Editing a minibinder against a bacterial MmcQ/YjbR family protein

The target is a putative bacterial DNA-binding protein of the MmcQ/YjbR family.

Target sequence: MDGPEIQAAAMATARELPDVAHEFPFGPEHDVFKVVGRVFLMATEATGEPIITLKCDPDDSHELRRELPSITPGYHVNKKHWISVAAGPGLTPDLVHELVVDSYLLVVEGLARARRPVLPDHLRRLT

Starting binder: SDEELYKMMEYAEEKVKQYYKEGKITKEQAGQFIDDILVYAAIGSIEGIKKHLEKVEKMVKENAQ

Predicted structure:
């Protein structure tokens, strides 16, 4: 997948998730996706190429970065909990979908119980 | 530089965490402040982080109890 394809796939997945807001804090080329006010996906070109940045379990991040050279610690953000994904070998639409869903669920887990979105069955099974 | 940006992010996160520990902001406010700073960091804007942290500190000072 190239960078624009990665961003498009990630954003398409994000739009399908419950209670997601799509924001443009720096204009139409800087997309931020939030669930109940909390960021779970960013699409930017700050590195000079189209990337996505999303939350990731630290152990999963370590394994992904070992296997996929274009997955790196989050660009300028907390390296332990965030990854950035750029164009490179081994990236597939299914992997991008999984990474976006996992980021969303991690952020939802951090919300107070009363604020959490109602999740459909297929998302609840992943929790 | 990337190193300077990373250090600014750590400083900002620690300040917000401290305000929450001191009872000056809610958990929801702390999360929102961190996310706003995160967005500036993701585009490499040290000035954005500094400006936002100054706004947070002004708000905390004005709401001090």
């Amino acid at each position: 997948m190239d960078g624009p394809e990665i961003q498009a796939a990630a954003m398409a997945t994000a739009r399908e998730l419950p209670d997601v807001a799509h924001e443009f804090p720096f204009g139409p080329e800087h997309d931020v996706f939030k669930v109940v006010g909390r960021v779970f996906l960013m699409a930017t070109e700050a590195t000079g190429e189209p990337i996505i940045t999303l939350k990731c379990d630290p152990d999963d991040s370590h394994e992904l970065r070992r296997e996929l050279p274009s997955i790196t610690p989050g660009y300028h953000v907390n390296k332990k909990h965030w990854i950035s994904v750029a164009a490179g070998p081994g990236l597939t639409p299914d992997l991008v979908h999984e990474l976006v869903v996992d980021s969303y669920l991690l952020v939802v887990e951090g919300l107070a119980r009363a604020r959490r979105p109602v999740l459909p069955d297929h998302l609840r099974r992943l929790t | 530089s990337d190193e300077e940006l990373y250090k600014m992010m750590e400083y900002a996160e620690e300040k917000v965490k401290q305000y929450y520990k001191e009872g000056k902001i809610t958990k929801e406010q702390a999360g929102q402040f961190i996310d706003d700073i995160l967005v500036y960091a993701a585009i490499g804007s040290i000035e954005g982080i500094k400006k936002h942290l100054e706004k947070v500190e002004k708000m905390v000072k004005e709401n001090a109890q």

Every structure and binding outcome here is a prediction from modelled complexes, not a measurement.

The first variant carries A42G, and the modelled interface deteriorates. The binder's Ala42, in helix 2, rests against the target's Met42, and with glycine there the model finds no reliable placement for the binder. Glycine removes a hydrophobic methyl group and tends to loosen a helix, and either effect could be responsible. The starting design remains the incumbent, the best design so far and the base for the next variant.

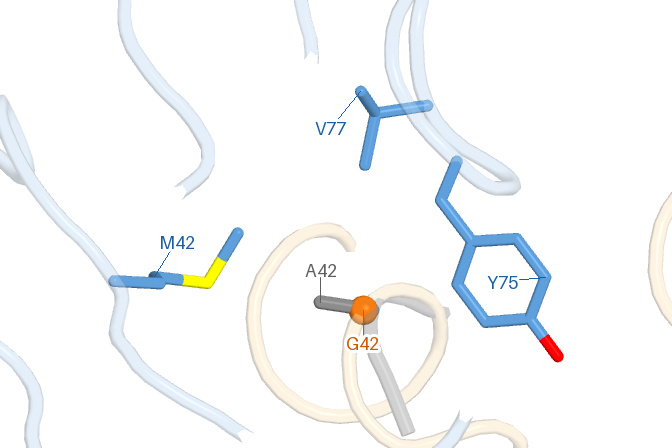
A42G beside target Met42, Tyr75 and Val77, with the old side chain in gray, the new in orange and target residues in blue. The close-ups each come from a single predicted structure, whose polar contacts are dashed; the discussion ignores those that don't recur across predictions.

With M9Q and L38K together, computed binding goes down. Met9, in the binder's helix 1, only grazes target His76, whereas Leu38, in helix 2, nestles among target Val39, Met42, Val77 and Trp82. The variant's placement is uncertain. Pushing a charged lysine into that hydrophobic patch is the likelier cause, though the edits are not tested apart.

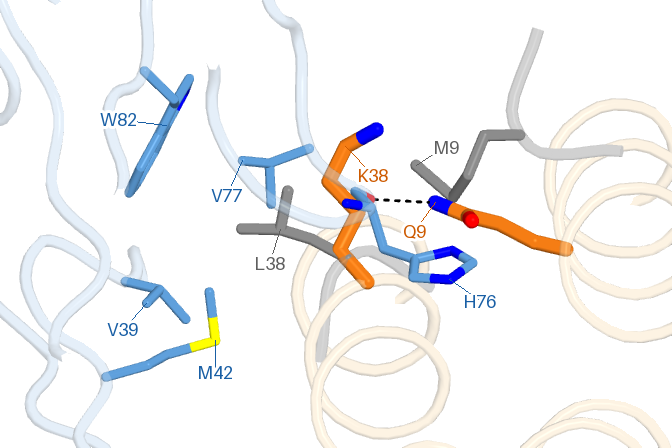
L38K and M9Q with target Val39, Met42, His76, Val77 and Trp82.

Combining Q32E with A41S is predicted to be beneficial. The binder's Gln32, in helix 2, only brushes target Lys34, Gly37 and Arg38. Glutamate settles against Gly37 and forms a salt bridge with Arg115, a natural pairing on this basic surface. Further along the helix, Ser41 keeps alanine's backbone hydrogen bond to target His76 and adds one to that residue's backbone. The binder also gains a salt bridge from Asp36 to target Lys34, a hydrogen bond from Tyr6 to target Lys79, and contact between its Val39 and target Met42. Either edit may contribute, and both enter the new incumbent.

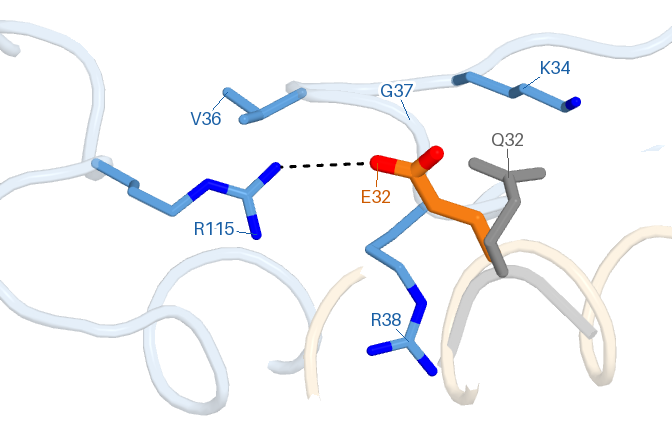
Q32E with target Lys34, Gly37, Arg38 and Arg115.

The pair E28S and E32Y leaves the binder less likely to bind, by the model. Glu28, in helix 2, lies against target Arg115, while serine makes no lasting contact. Tyr32 meets target Gly37 and Arg38 but offers Arg115 a hydrogen bond in place of the salt bridge. The binder's Asp36 loses target Lys34, and its Val39 loses target Met42. Removing both acids near Arg115 is a plausible cause, and Glu28 and Glu32 stay.

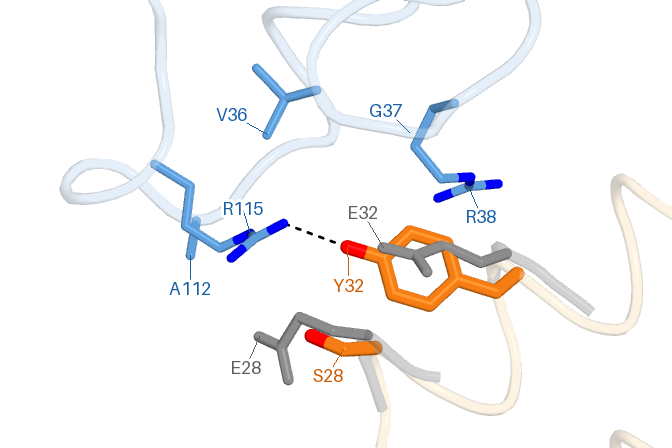
E32Y and E28S with target Gly37, Arg38 and Arg115.

When E32R is joined with Y40P, the modelled interface deteriorates sharply. Originally Glu32 pairs with target Arg115 and Tyr40 leans on target Phe26, but the variant cannot be positioned with any certainty. Arginine would bring like charges together, while proline removes an aromatic ring and disrupts the backbone hydrogen bonding of helix 2. Either could be enough.

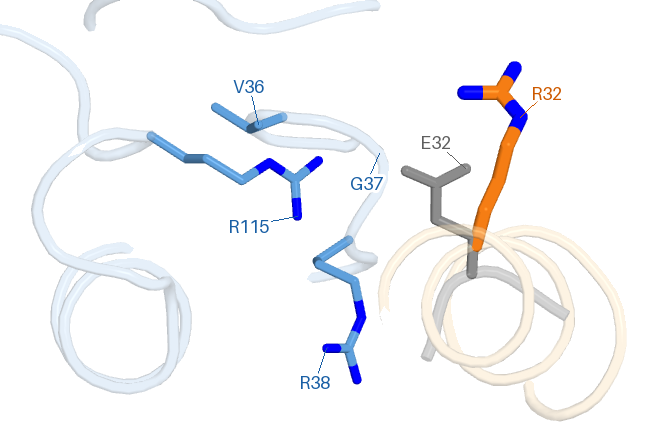
E32R near target Gly37, Arg38 and Arg115, with the variant laid onto the earlier design's pose.

D2N and Y6L, both in helix 1, are predicted to be neutral together. Asn2 keeps aspartate's hydrogen bond to target His76, though with less close contact. Leu6 still touches His76 but gives up tyrosine's hydrogen bond to its backbone and all contact with target Lys79. These interactions appear to matter little, and the incumbent stands.

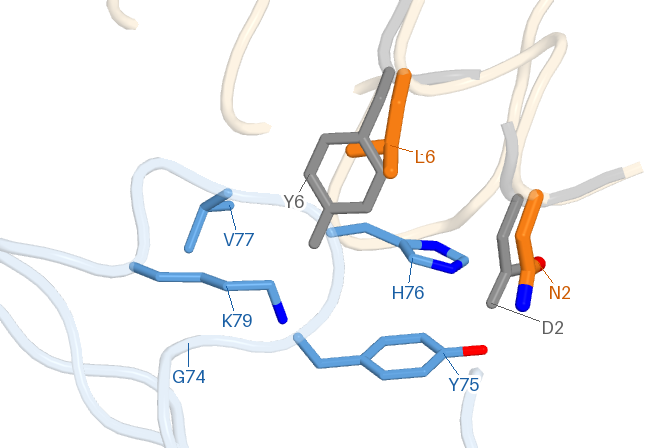
Y6L and D2N with target His76 and Lys79.

For E32Y with S45W, computed binding stays about level. Tyr32 again trades the salt bridge to target Arg115 for a hydrogen bond, and the link from binder Asp36 to target Lys34 again disappears. Ser45, in a binder loop, has no stable contact, whereas tryptophan reaches target Phe26. That aromatic contact may offset a loss, or tyrosine may be tolerable while Glu28 remains. Neither edit is kept.

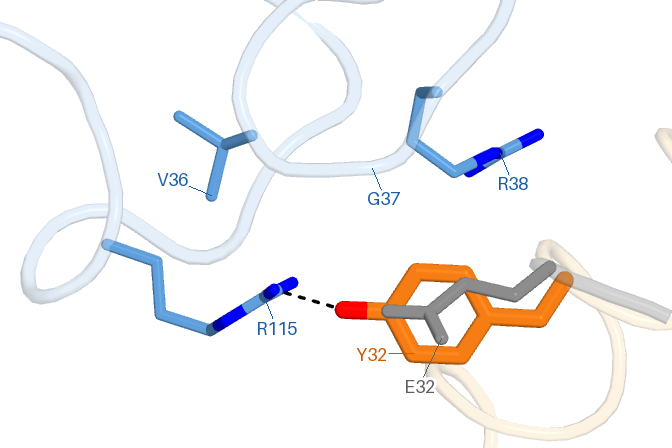
E32Y with target Gly37, Arg38 and Arg115.

L5E plus E28R is predicted to be strongly deleterious. In the incumbent, Leu5 of helix 1 lies against target His76 and Glu28 against target Arg115. The variant has no dependable binding geometry from which to read new contacts. Exchanging a nonpolar contact for a charge and setting arginine opposite arginine are both plausible liabilities.

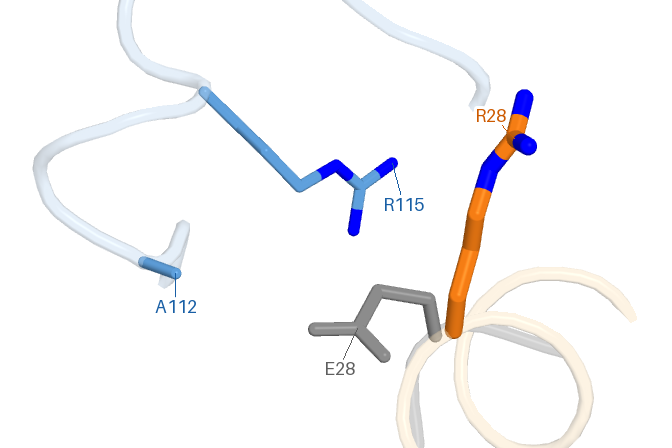
E28R near target Ala112 and Arg115.

With the single edit D35E, computed binding falls steeply. Asp35, in helix 2, fits against target Arg38 and Val39, forming a salt bridge with the former and a hydrogen bond to the backbone of the latter. Glutamate keeps the hydrogen bond and still touches Arg38, but loses the salt bridge and the fit against Val39. Nearby, the binder's Glu28, Gly31 and Glu32 lose contacts with target Arg115, Arg38 and Gly37, respectively. Since the charge is unchanged, the extra methylene seems to upset a precise geometry. Asp35 stays.

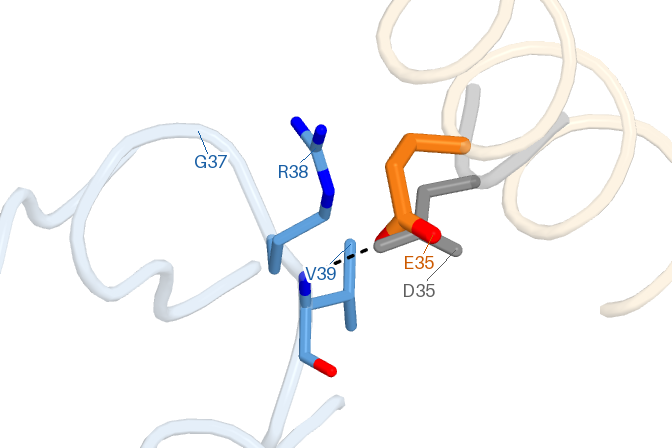
D35E with target Gly37, Arg38 and Val39.

L38M, also made alone, improves the modelled interface. In the incumbent, Leu38 touches target Met42, Val77 and Trp82. Methionine keeps these contacts and reaches target Val39 too. Its longer, unbranched, flexible side chain probably fits the patch better while remaining hydrophobic. The gain comes despite Asp2 and Tyr6 of the binder losing contacts with target His76, and Met38 joins the incumbent.

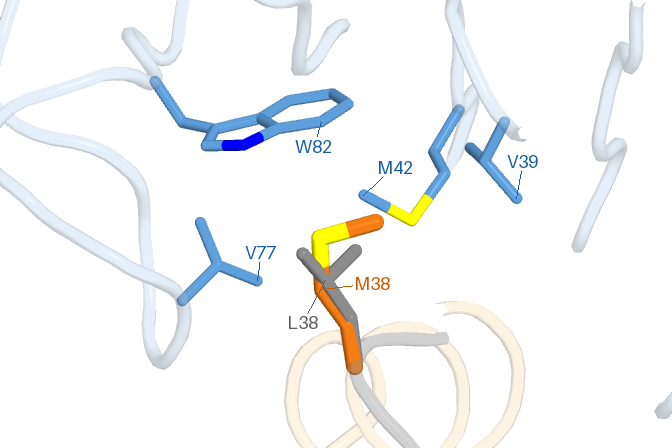
L38M among target Val39, Met42, Val77 and Trp82.

A variant with A30M and Y40W, both in helix 2, is about as likely to bind as the incumbent, by the model. Position 30 has no lasting target contact with either side chain, and Trp40 leans on target Phe26 as tyrosine does. The binder's Val39 gains contact with Phe26, and its Tyr6 with target His76 and Lys79, without a net benefit. The pair is not carried forward.

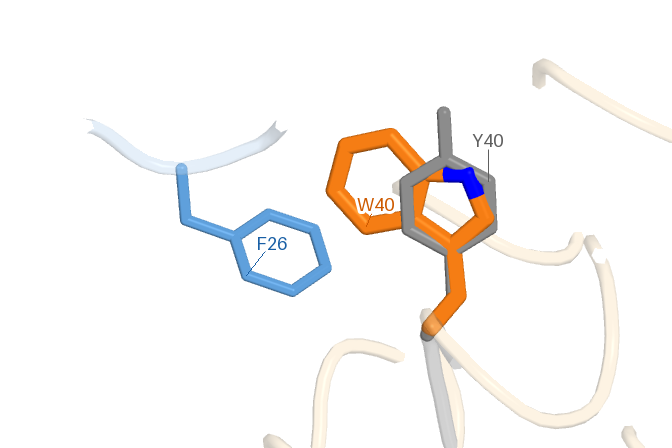
Y40W beside target Phe26.

D35F with V39F makes computed binding drop sharply, and the model can no longer place the binder reliably. Phenylalanine cannot supply the salt bridge to target Arg38 or the hydrogen bond to target Val39 that Asp35 provides. The binder's own Val39, in helix 2, fits among target Pro25, Val32 and Met42, where a large ring may lack room. The cost cannot be divided between the edits.

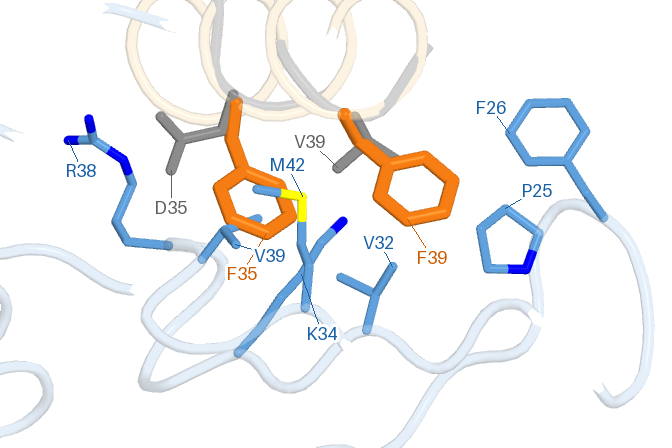
D35F and V39F near target Pro25, Val32, Arg38, Val39 and Met42, with the variant laid onto the earlier design's pose.

The combination of E28D and E32Q is predicted to be deleterious. Asp28 keeps glutamate's contact with target Arg115 and adds a salt bridge to it. Gln32, however, loses its own bridge and only skims target Val36, Gly37, Arg38 and Arg115. This suggests that a bridge from position 28 cannot replace what Glu32 does, although a cost from the shorter Asp28 is not excluded.

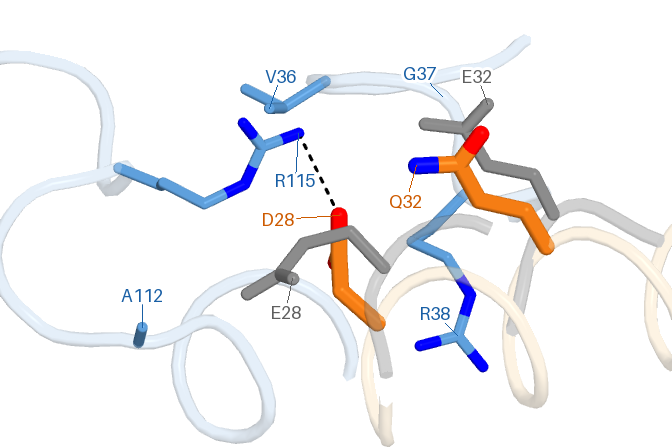
E32Q and E28D with target Val36, Gly37, Arg38 and Arg115.

K51E leaves computed binding essentially unchanged. Position 51 lies in the binder's helix 3 and makes no persistent target contact as either lysine or glutamate. Added negative charge therefore seems to do little away from the target's basic residues, and the incumbent keeps Lys51.

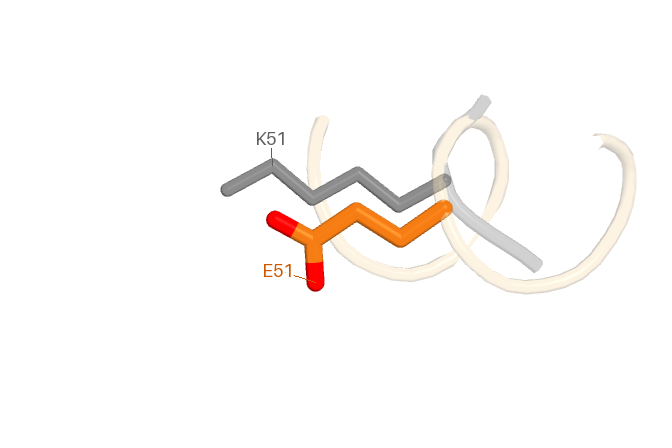
K51E, with no target residue close enough to be drawn.

With E32D and I43Y, the binder is far less likely to bind, by the model. The shorter Asp32 leaves target Gly37 and Arg115 and pairs with Arg38, while the binder's Asp35 loses its own salt bridge to that arginine. Tyr43, in helix 2, touches target Phe26 and His30 just as isoleucine does. Competition between the aspartates for Arg38 is a reasonable explanation, but tyrosine's bulk may also contribute.

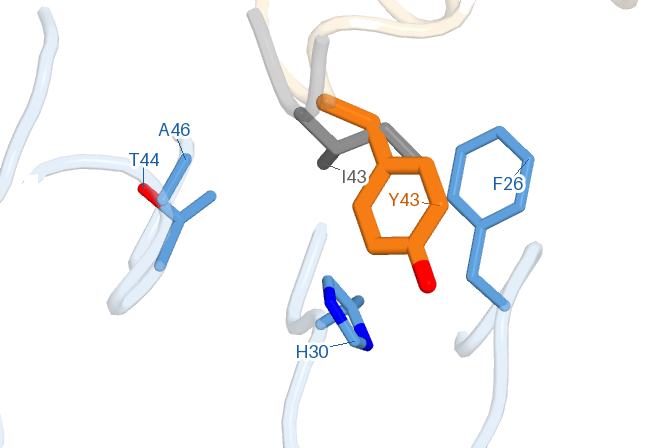
I43Y with target Phe26, His30, Thr44 and Ala46.

Under E32S and V39W, the modelled interface deteriorates severely. Ser32 keeps none of glutamate's hold on target Gly37 and Arg115. Trp39 leaves valine's site by target Pro25 and Val32 and spreads across Phe26, Val39, Met42, Thr53, Val77 and Trp82. Meanwhile the binder's Asp35 loses its hydrogen bond and contact with target Val39, and Glu28 loses target Arg115. The large ring may wedge helix 2 out of position, compounding the loss of the acid. Broad hydrophobic contact does not rescue this variant.

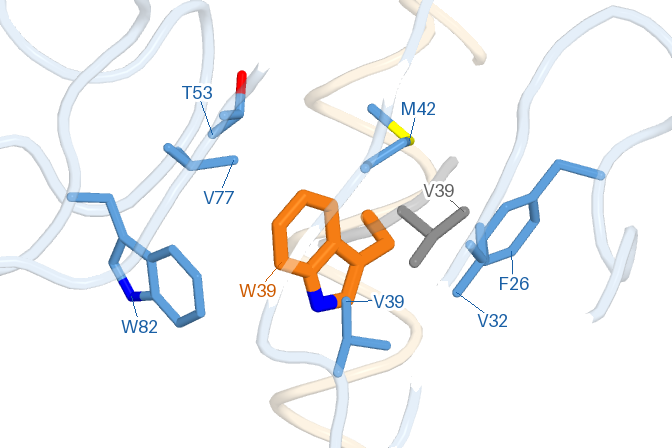
V39W with target Phe26, Val39, Met42, Thr53, Val77 and Trp82.

M9K together with Y40W sends computed binding up. Lys9 only grazes target His76, as methionine does, and Trp40 takes over tyrosine's place against target Phe26, so the contacts do not explain the gain. Y40W is neutral when paired with A30M, which hints at a role for Lys9 or for the combination, but neither edit is tested alone. Both pass into the incumbent.

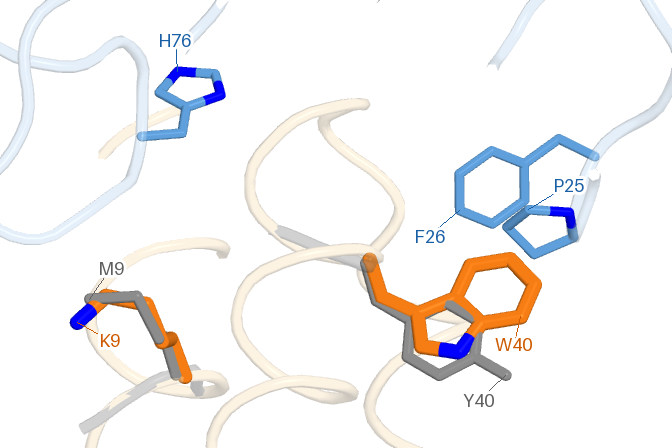
Y40W and M9K with target Pro25, Phe26 and His76.

G31Q with D35T is predicted to be highly deleterious, leaving the binder's position unresolved. In the incumbent, Gly31 of helix 2 sits just within reach of target Arg38, where a glutamine could crowd the surface. Threonine lacks the charge that lets Asp35 pair with that arginine. The result fits the sensitivity seen with D35E, although G31Q may share the blame, and the incumbent is retained.

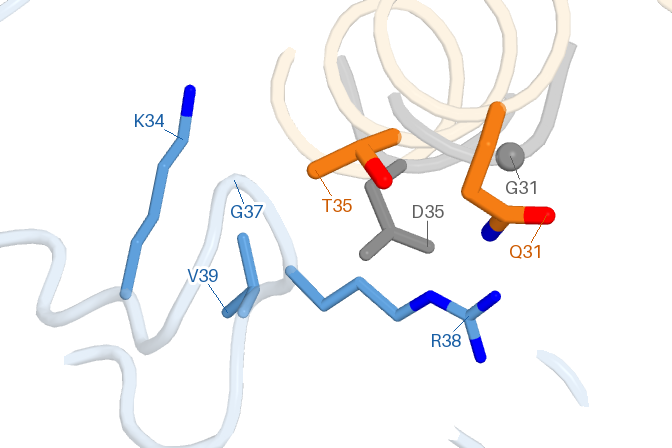
D35T and G31Q with target Lys34, Gly37, Arg38 and Val39.

The best design overall carries M9K, Q32E, L38M, Y40W and A41S. Its predicted binding is far better than that of the starting design, and the model is confident of its interface.

Final binder: SDEELYKMKEYAEEKVKQYYKEGKITKEQAGEFIDDIMVWSAIGSIEGIKKHLEKVEKMVKENAQ

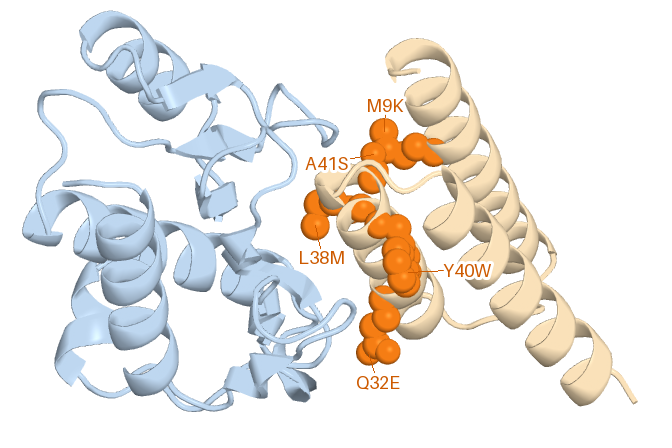
The whole final complex, with the target in pale blue, the binder in pale orange and the side chains that differ from the start as orange spheres.

The predictions favor a binder whose helix 2 presents acids to the target's basic surface and well-fitted nonpolar groups to the hydrophobic surface beside it. Aspartate at position 35 has the clearest support: it engages target Arg38 and the backbone of target Val39, and even glutamate is a poor substitute. Glutamate is preferred at 32 for reaching target Arg115, with Glu28 alongside and Asp36 paired with target Lys34. Tyrosine at 32 is tolerated in one combination, without a gain.

On the hydrophobic side, the model favors methionine at binder position 38, against target Val39, Met42, Val77 and Trp82. It also favors keeping the compact Val39 and Ala42 against target Met42, with an aromatic residue at 40 and Ile43 against target Phe26. The binder's Ser41, Asp2 and Leu5 hold target His76, though positions 2 and 6 appear forgiving. Lys9 belongs to an improved pair, for reasons the contacts do not reveal.

The predictions argue against lengthening or replacing the binder's Asp35 and against glycine at 42. With less certainty, because the edits come in pairs, they also disfavor arginine or short side chains at 28 and 32, charge at 5 or 38, large rings at 39 or 43, glutamine at 31 and proline within helix 2.